Side-chain changes in a minibinder against a bacterial UPF0489 domain-containing protein

The target was a bacterial UPF0489 domain-containing protein.

Target sequence: MDYYKGFFIDKPVGNNVFSYDKRKQKNIYVPPLKEGNIEDVKVGKNIVFSEVEDGIEINALGLEYFIKYSFGEKDIYIFDNHNHAFYFWIKSLKRGKFKRGIKLVHIDQHKDMREPDDYIKDIDDLENVFKYTNFNLNVGNFIRPALELGVFSDVIILDNLSSFSLDIDEEFVLDIDLDIFSEDMNYIDYDLKIDKIKELIDKSNVVTIATSPFFIEQNYAINVLNEIFKKI

Starting binder sequence: MAFSSSRWRRLLRENPRLRRLYRRIKQRLGFSKEDELRFRRFVFRFRDKYGPGGSLKPLLYEYLLRFYGTADFADEFFD

All structures and outcomes below were computed, and none was confirmed by experiment.

The first candidate combined R13F, K26D and L37A, and its predicted engagement with the target faded sharply, leaving no reliable pose. In the parent, R13 and K26 had formed salt bridges with target E183 and D184, while L37 lay against target F18, F49, F214 and F215. Losing the positive charges or shrinking the leucine could each have been costly, but their effects were not separated.

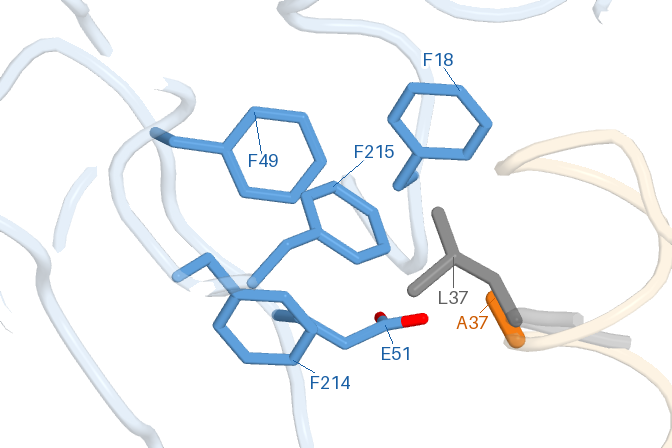
L37A laid onto the parent's pose near target F18, F49, F214 and F215, with the old side chain gray, the new one orange and target residues blue. The close-ups each come from a single predicted structure, whose polar contacts are dashed; the text counts only contacts that most of the models share.

R7P, in the binder's first helix, was predicted to strengthen binding. Arginine had formed a salt bridge with target D54 and rested on D54 and I56, whereas proline rested on both and on E53. Binder M1 and F3 also gained contact with target I58 and F215, although R13 lost its bridge to E183. The rigid ring may have helped settle the binder's N-terminus against the target. This candidate became the parent.

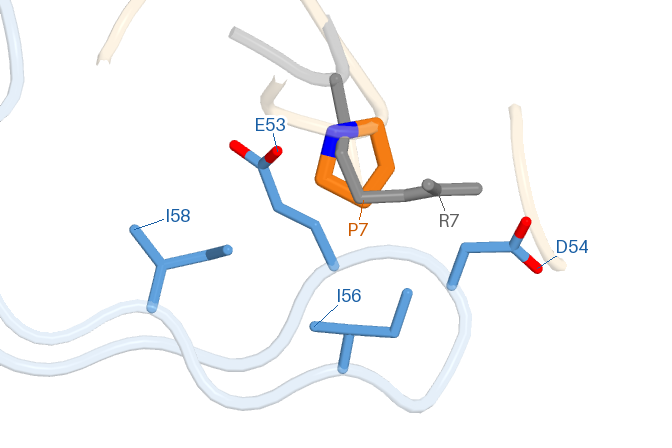
R7P beside target E53, D54, I56 and I58.

The candidate carrying E34T, L37I and D48N, all in the third helix, was predicted to associate more readily than the parent. T34 kept contact with target F18 but gave up R114 and the hydrogen bonds to N138 and N141. I37 met the same phenylalanines as leucine, and N48 removed a negative charge near target D54. Better fit or reduced repulsion could explain the gain, and all three changes were carried forward.

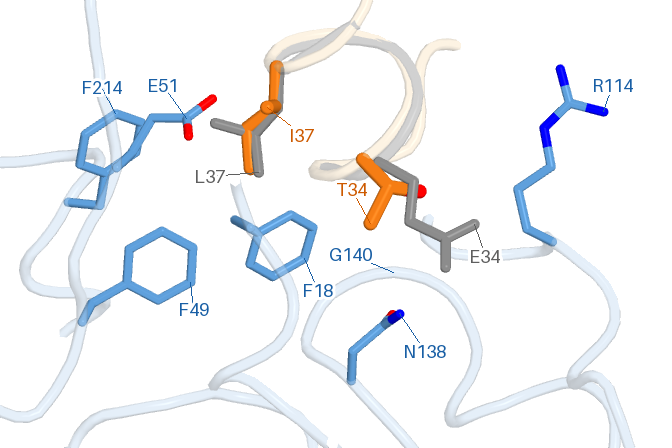
L37I and E34T near target F18, F49, R114, N138 and F214.

With F44V, modelled engagement weakened. Valine in the third helix still touched target E53 and D54, but probably covered them less fully than the aromatic ring. Binder Y22, R23 and K26 also lost polar contacts with target E183 and D184, suggesting a small shift in pose. F44 was retained.

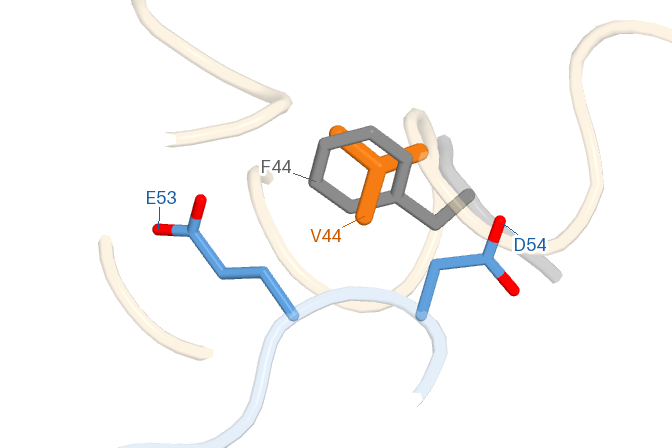
F44V beside target E53 and D54.

R23L, in the second helix, was predicted to leave binding about unchanged. Arginine's hydrogen bonds to target N186 and the backbone of E183 and D184 gave way to simple packing on D184. Binder R9 and R19 picked up contacts with E183, perhaps compensating. The parent was kept.

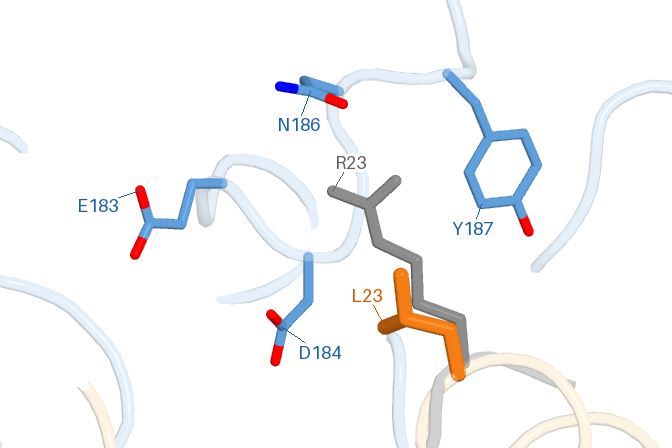
R23L near target E183, D184 and N186.

A candidate with F3P, G30D and E36D was expected to associate about as readily as the parent and was not adopted. In the N-terminal loop, P3 traded target F215, I216 and E217 for I58, A60 and F214, while binder M1 formed backbone hydrogen bonds with E57 and N59. D30 only grazed target K111 and M113. The shorter D36 kept its hydrogen bond to target H110 and no longer sat close to the like-charged D184.

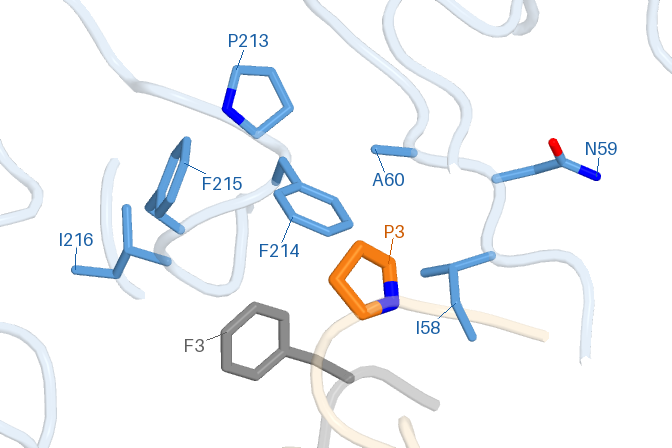
F3P near target I58, A60, F214 and F215.

With F3P alone, predicted engagement remained steady. P3 and M1 took up the same new contacts, suggesting that the binder's N-terminus had alternative resting places of similar value. F3 was retained.

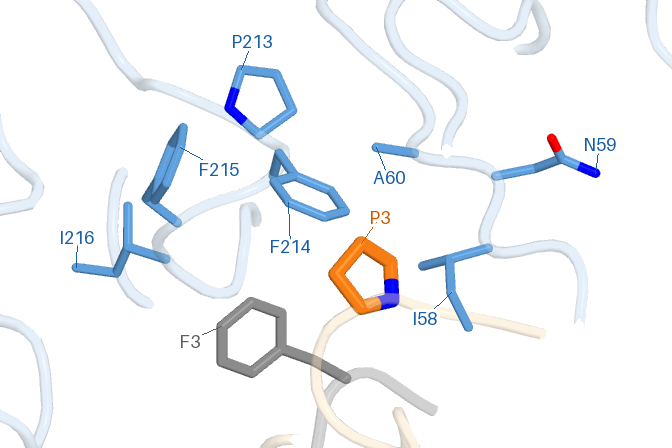
F3P among target I58, N59, A60, F214 and I216.

The reversion T34E was predicted to make little difference to binding. Glutamate regained contact with target R114 and a hydrogen bond to N138, apparently without net benefit. The earlier gain therefore probably came from L37I, D48N or both. T34 stayed in the parent.

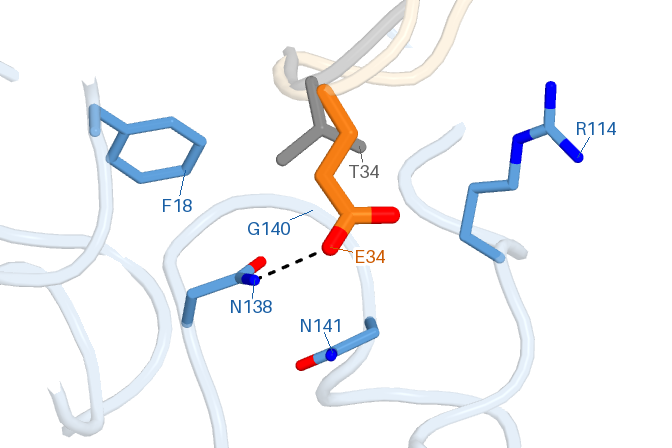
T34E near target F18, R114 and N138.

Combining F3P, T34E and R45E gave a candidate expected to associate much as the parent did. P3 again shifted toward target I58, and E34 hydrogen-bonded to N138 and N141. E45, in the third helix, removed a positive charge near target K22 but found no stable partner, and binder K26 lost its bridge to D184. None of these changes was kept.

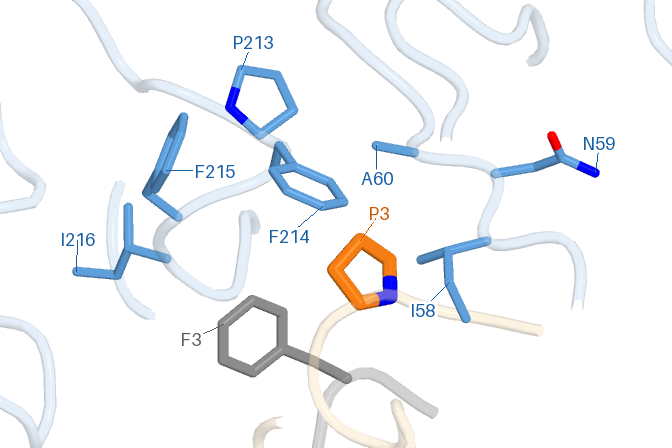
F3P beside target I58, A60, P213 and F214.

With G30D alone, modelled engagement held level. Glycine, in the loop before the third helix, had only brushed target K111, whereas aspartate formed a salt bridge with it. Such a pair may gain little over each charge's interaction with water. The parent was unchanged.

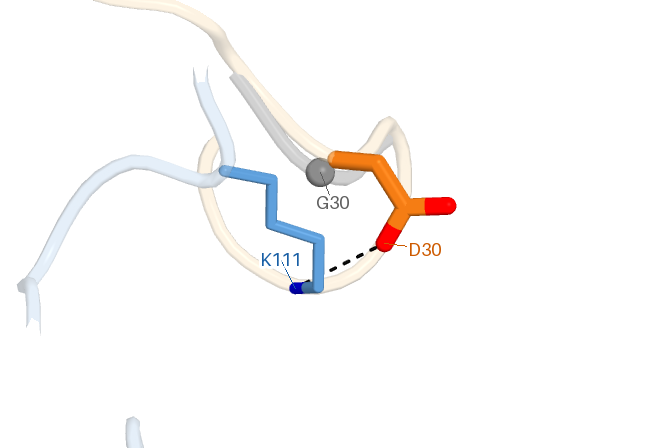
G30D beside target K111.

The reversion P7R was predicted to weaken binding. Arginine recovered its salt bridge with target D54 but lost proline's contact with E53. Binder W8 also lost its backbone hydrogen bond to E53, and F3 left target F215. This supported the inference that shape mattered more than charge at position 7, and proline was retained.

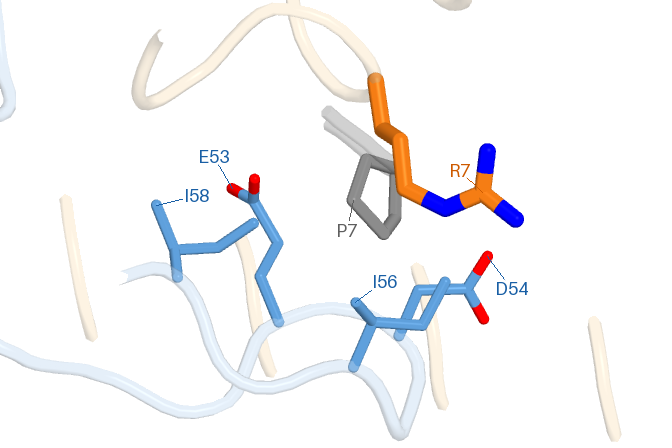
P7R beside target E53, D54 and I56.

The candidate with K33V, D35E and R40I was predicted to associate far less readily than the parent, and no dependable pose emerged. K33 had reached from the third helix to target D108, D112 and D177 and hydrogen-bonded to H82, which a short, uncharged valine could not do. Its loss was a plausible cause, but D35 and R40 had also formed salt bridges, with target R114 and E53, so the cause remained unresolved.

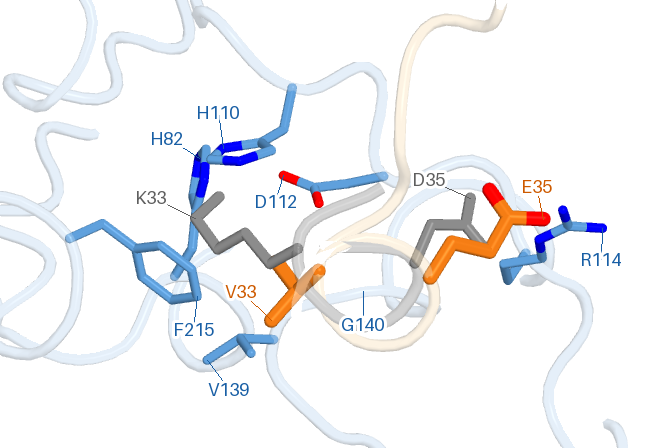
K33V and D35E laid onto the parent's pose near target H82, H110, D112 and R114.

With F3Y, P7L and E36D, predicted engagement declined. Y3 lost phenylalanine's contacts with target F215, I216 and E217 and only skimmed I58, which binder M1 no longer touched. L7 still lay on target E53 and I56, and D36 still bonded to H110. Because E36D had appeared in a neutral candidate, a disturbed N-terminus was the likelier explanation. The parent was kept.

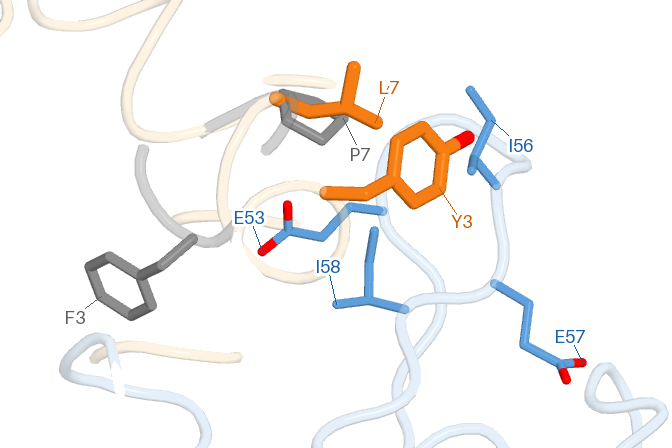
F3Y and P7L near target E53, I56 and I58, with the parent laid onto the new pose.

Together, Y22F, F31K and K33R were predicted to weaken binding and were discarded. F22, in the second helix, lacked the hydroxyl that had bonded to target D184. K31 moved its loop's backbone pairing from target K111 to D112 and M113 and placed a positive charge near R114. R33 kept lysine's salt bridges and added one to target D179. Its extra contacts did not rescue the combination, although its own effect was not isolated.

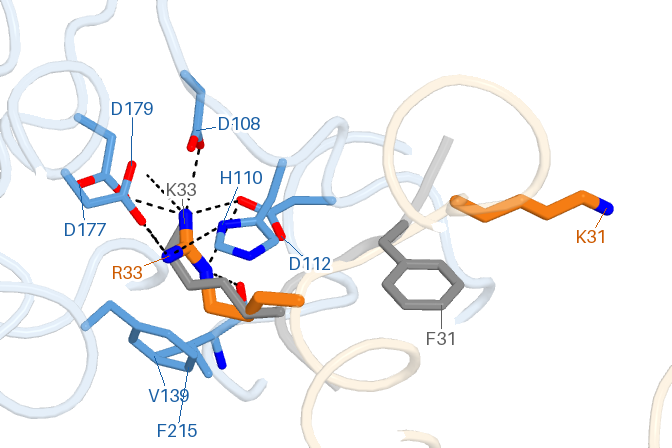
K33R and F31K near target D108, D112, D177 and D179.

The R23M candidate was expected to associate about as readily as the parent, which was retained. Like leucine, methionine rested on target D184 in place of arginine's hydrogen bonds, again suggesting that those bonds were dispensable.

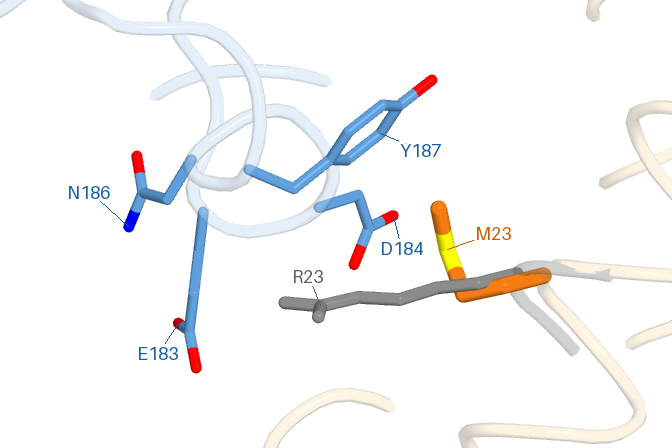
R23M near target E183, D184 and N186.

With I37F, modelled engagement fell. Phenylalanine met the same aromatic residues as isoleucine and also reached target V139, while binder M1 lost contact with I58. The contacts did not clearly explain the decline, though the ring may have been too bulky for the site. I37 was retained.

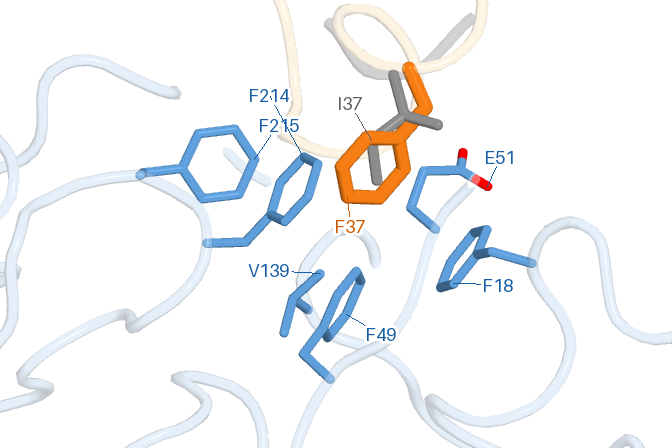
I37F among target F18, F49, V139, F214 and F215.

The best design carried R7P, E34T, L37I and D48N. It had a confidently modelled interface and was predicted to bind far better than the starting binder.

Final binder sequence: MAFSSSPWRRLLRENPRLRRLYRRIKQRLGFSKTDEIRFRRFVFRFRNKYGPGGSLKPLLYEYLLRFYGTADFADEFFD

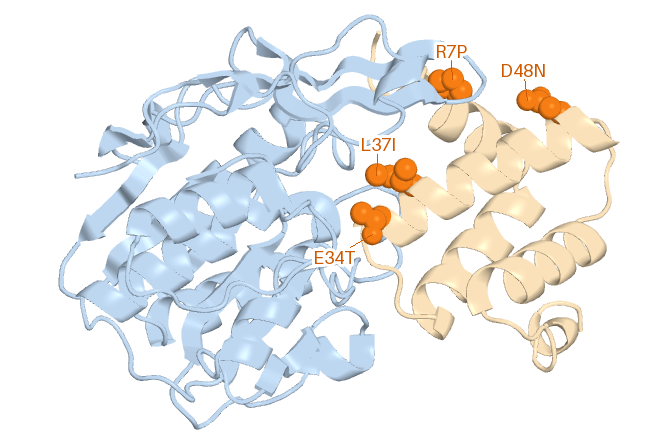
The final complex, with the target pale blue, the binder pale orange and the side chains that differ from the start as orange spheres.

Overall, the predictions favored a medium-sized aliphatic residue at binder position 37, such as isoleucine, against target F18, F49, F214 and F215. They favored proline at position 7 against target E53 and I56, and phenylalanine over valine at 44 beside E53 and D54. Every successful candidate kept K33 at the acidic cluster of target D108, D112 and D177, along with Y22 and K26 near D184, D35 facing R114 and R40 facing E53, although none of these was tested alone. Neutral asparagine at 48 may have helped beside target D54.

Position 3 tolerated proline, 23 tolerated leucine or methionine, and added polar contacts at 30 and 34 brought no predicted gain. The predictions argued against phenylalanine at 37 and arginine at 7, and most strongly against combinations that removed positive charges facing the target's acidic residues.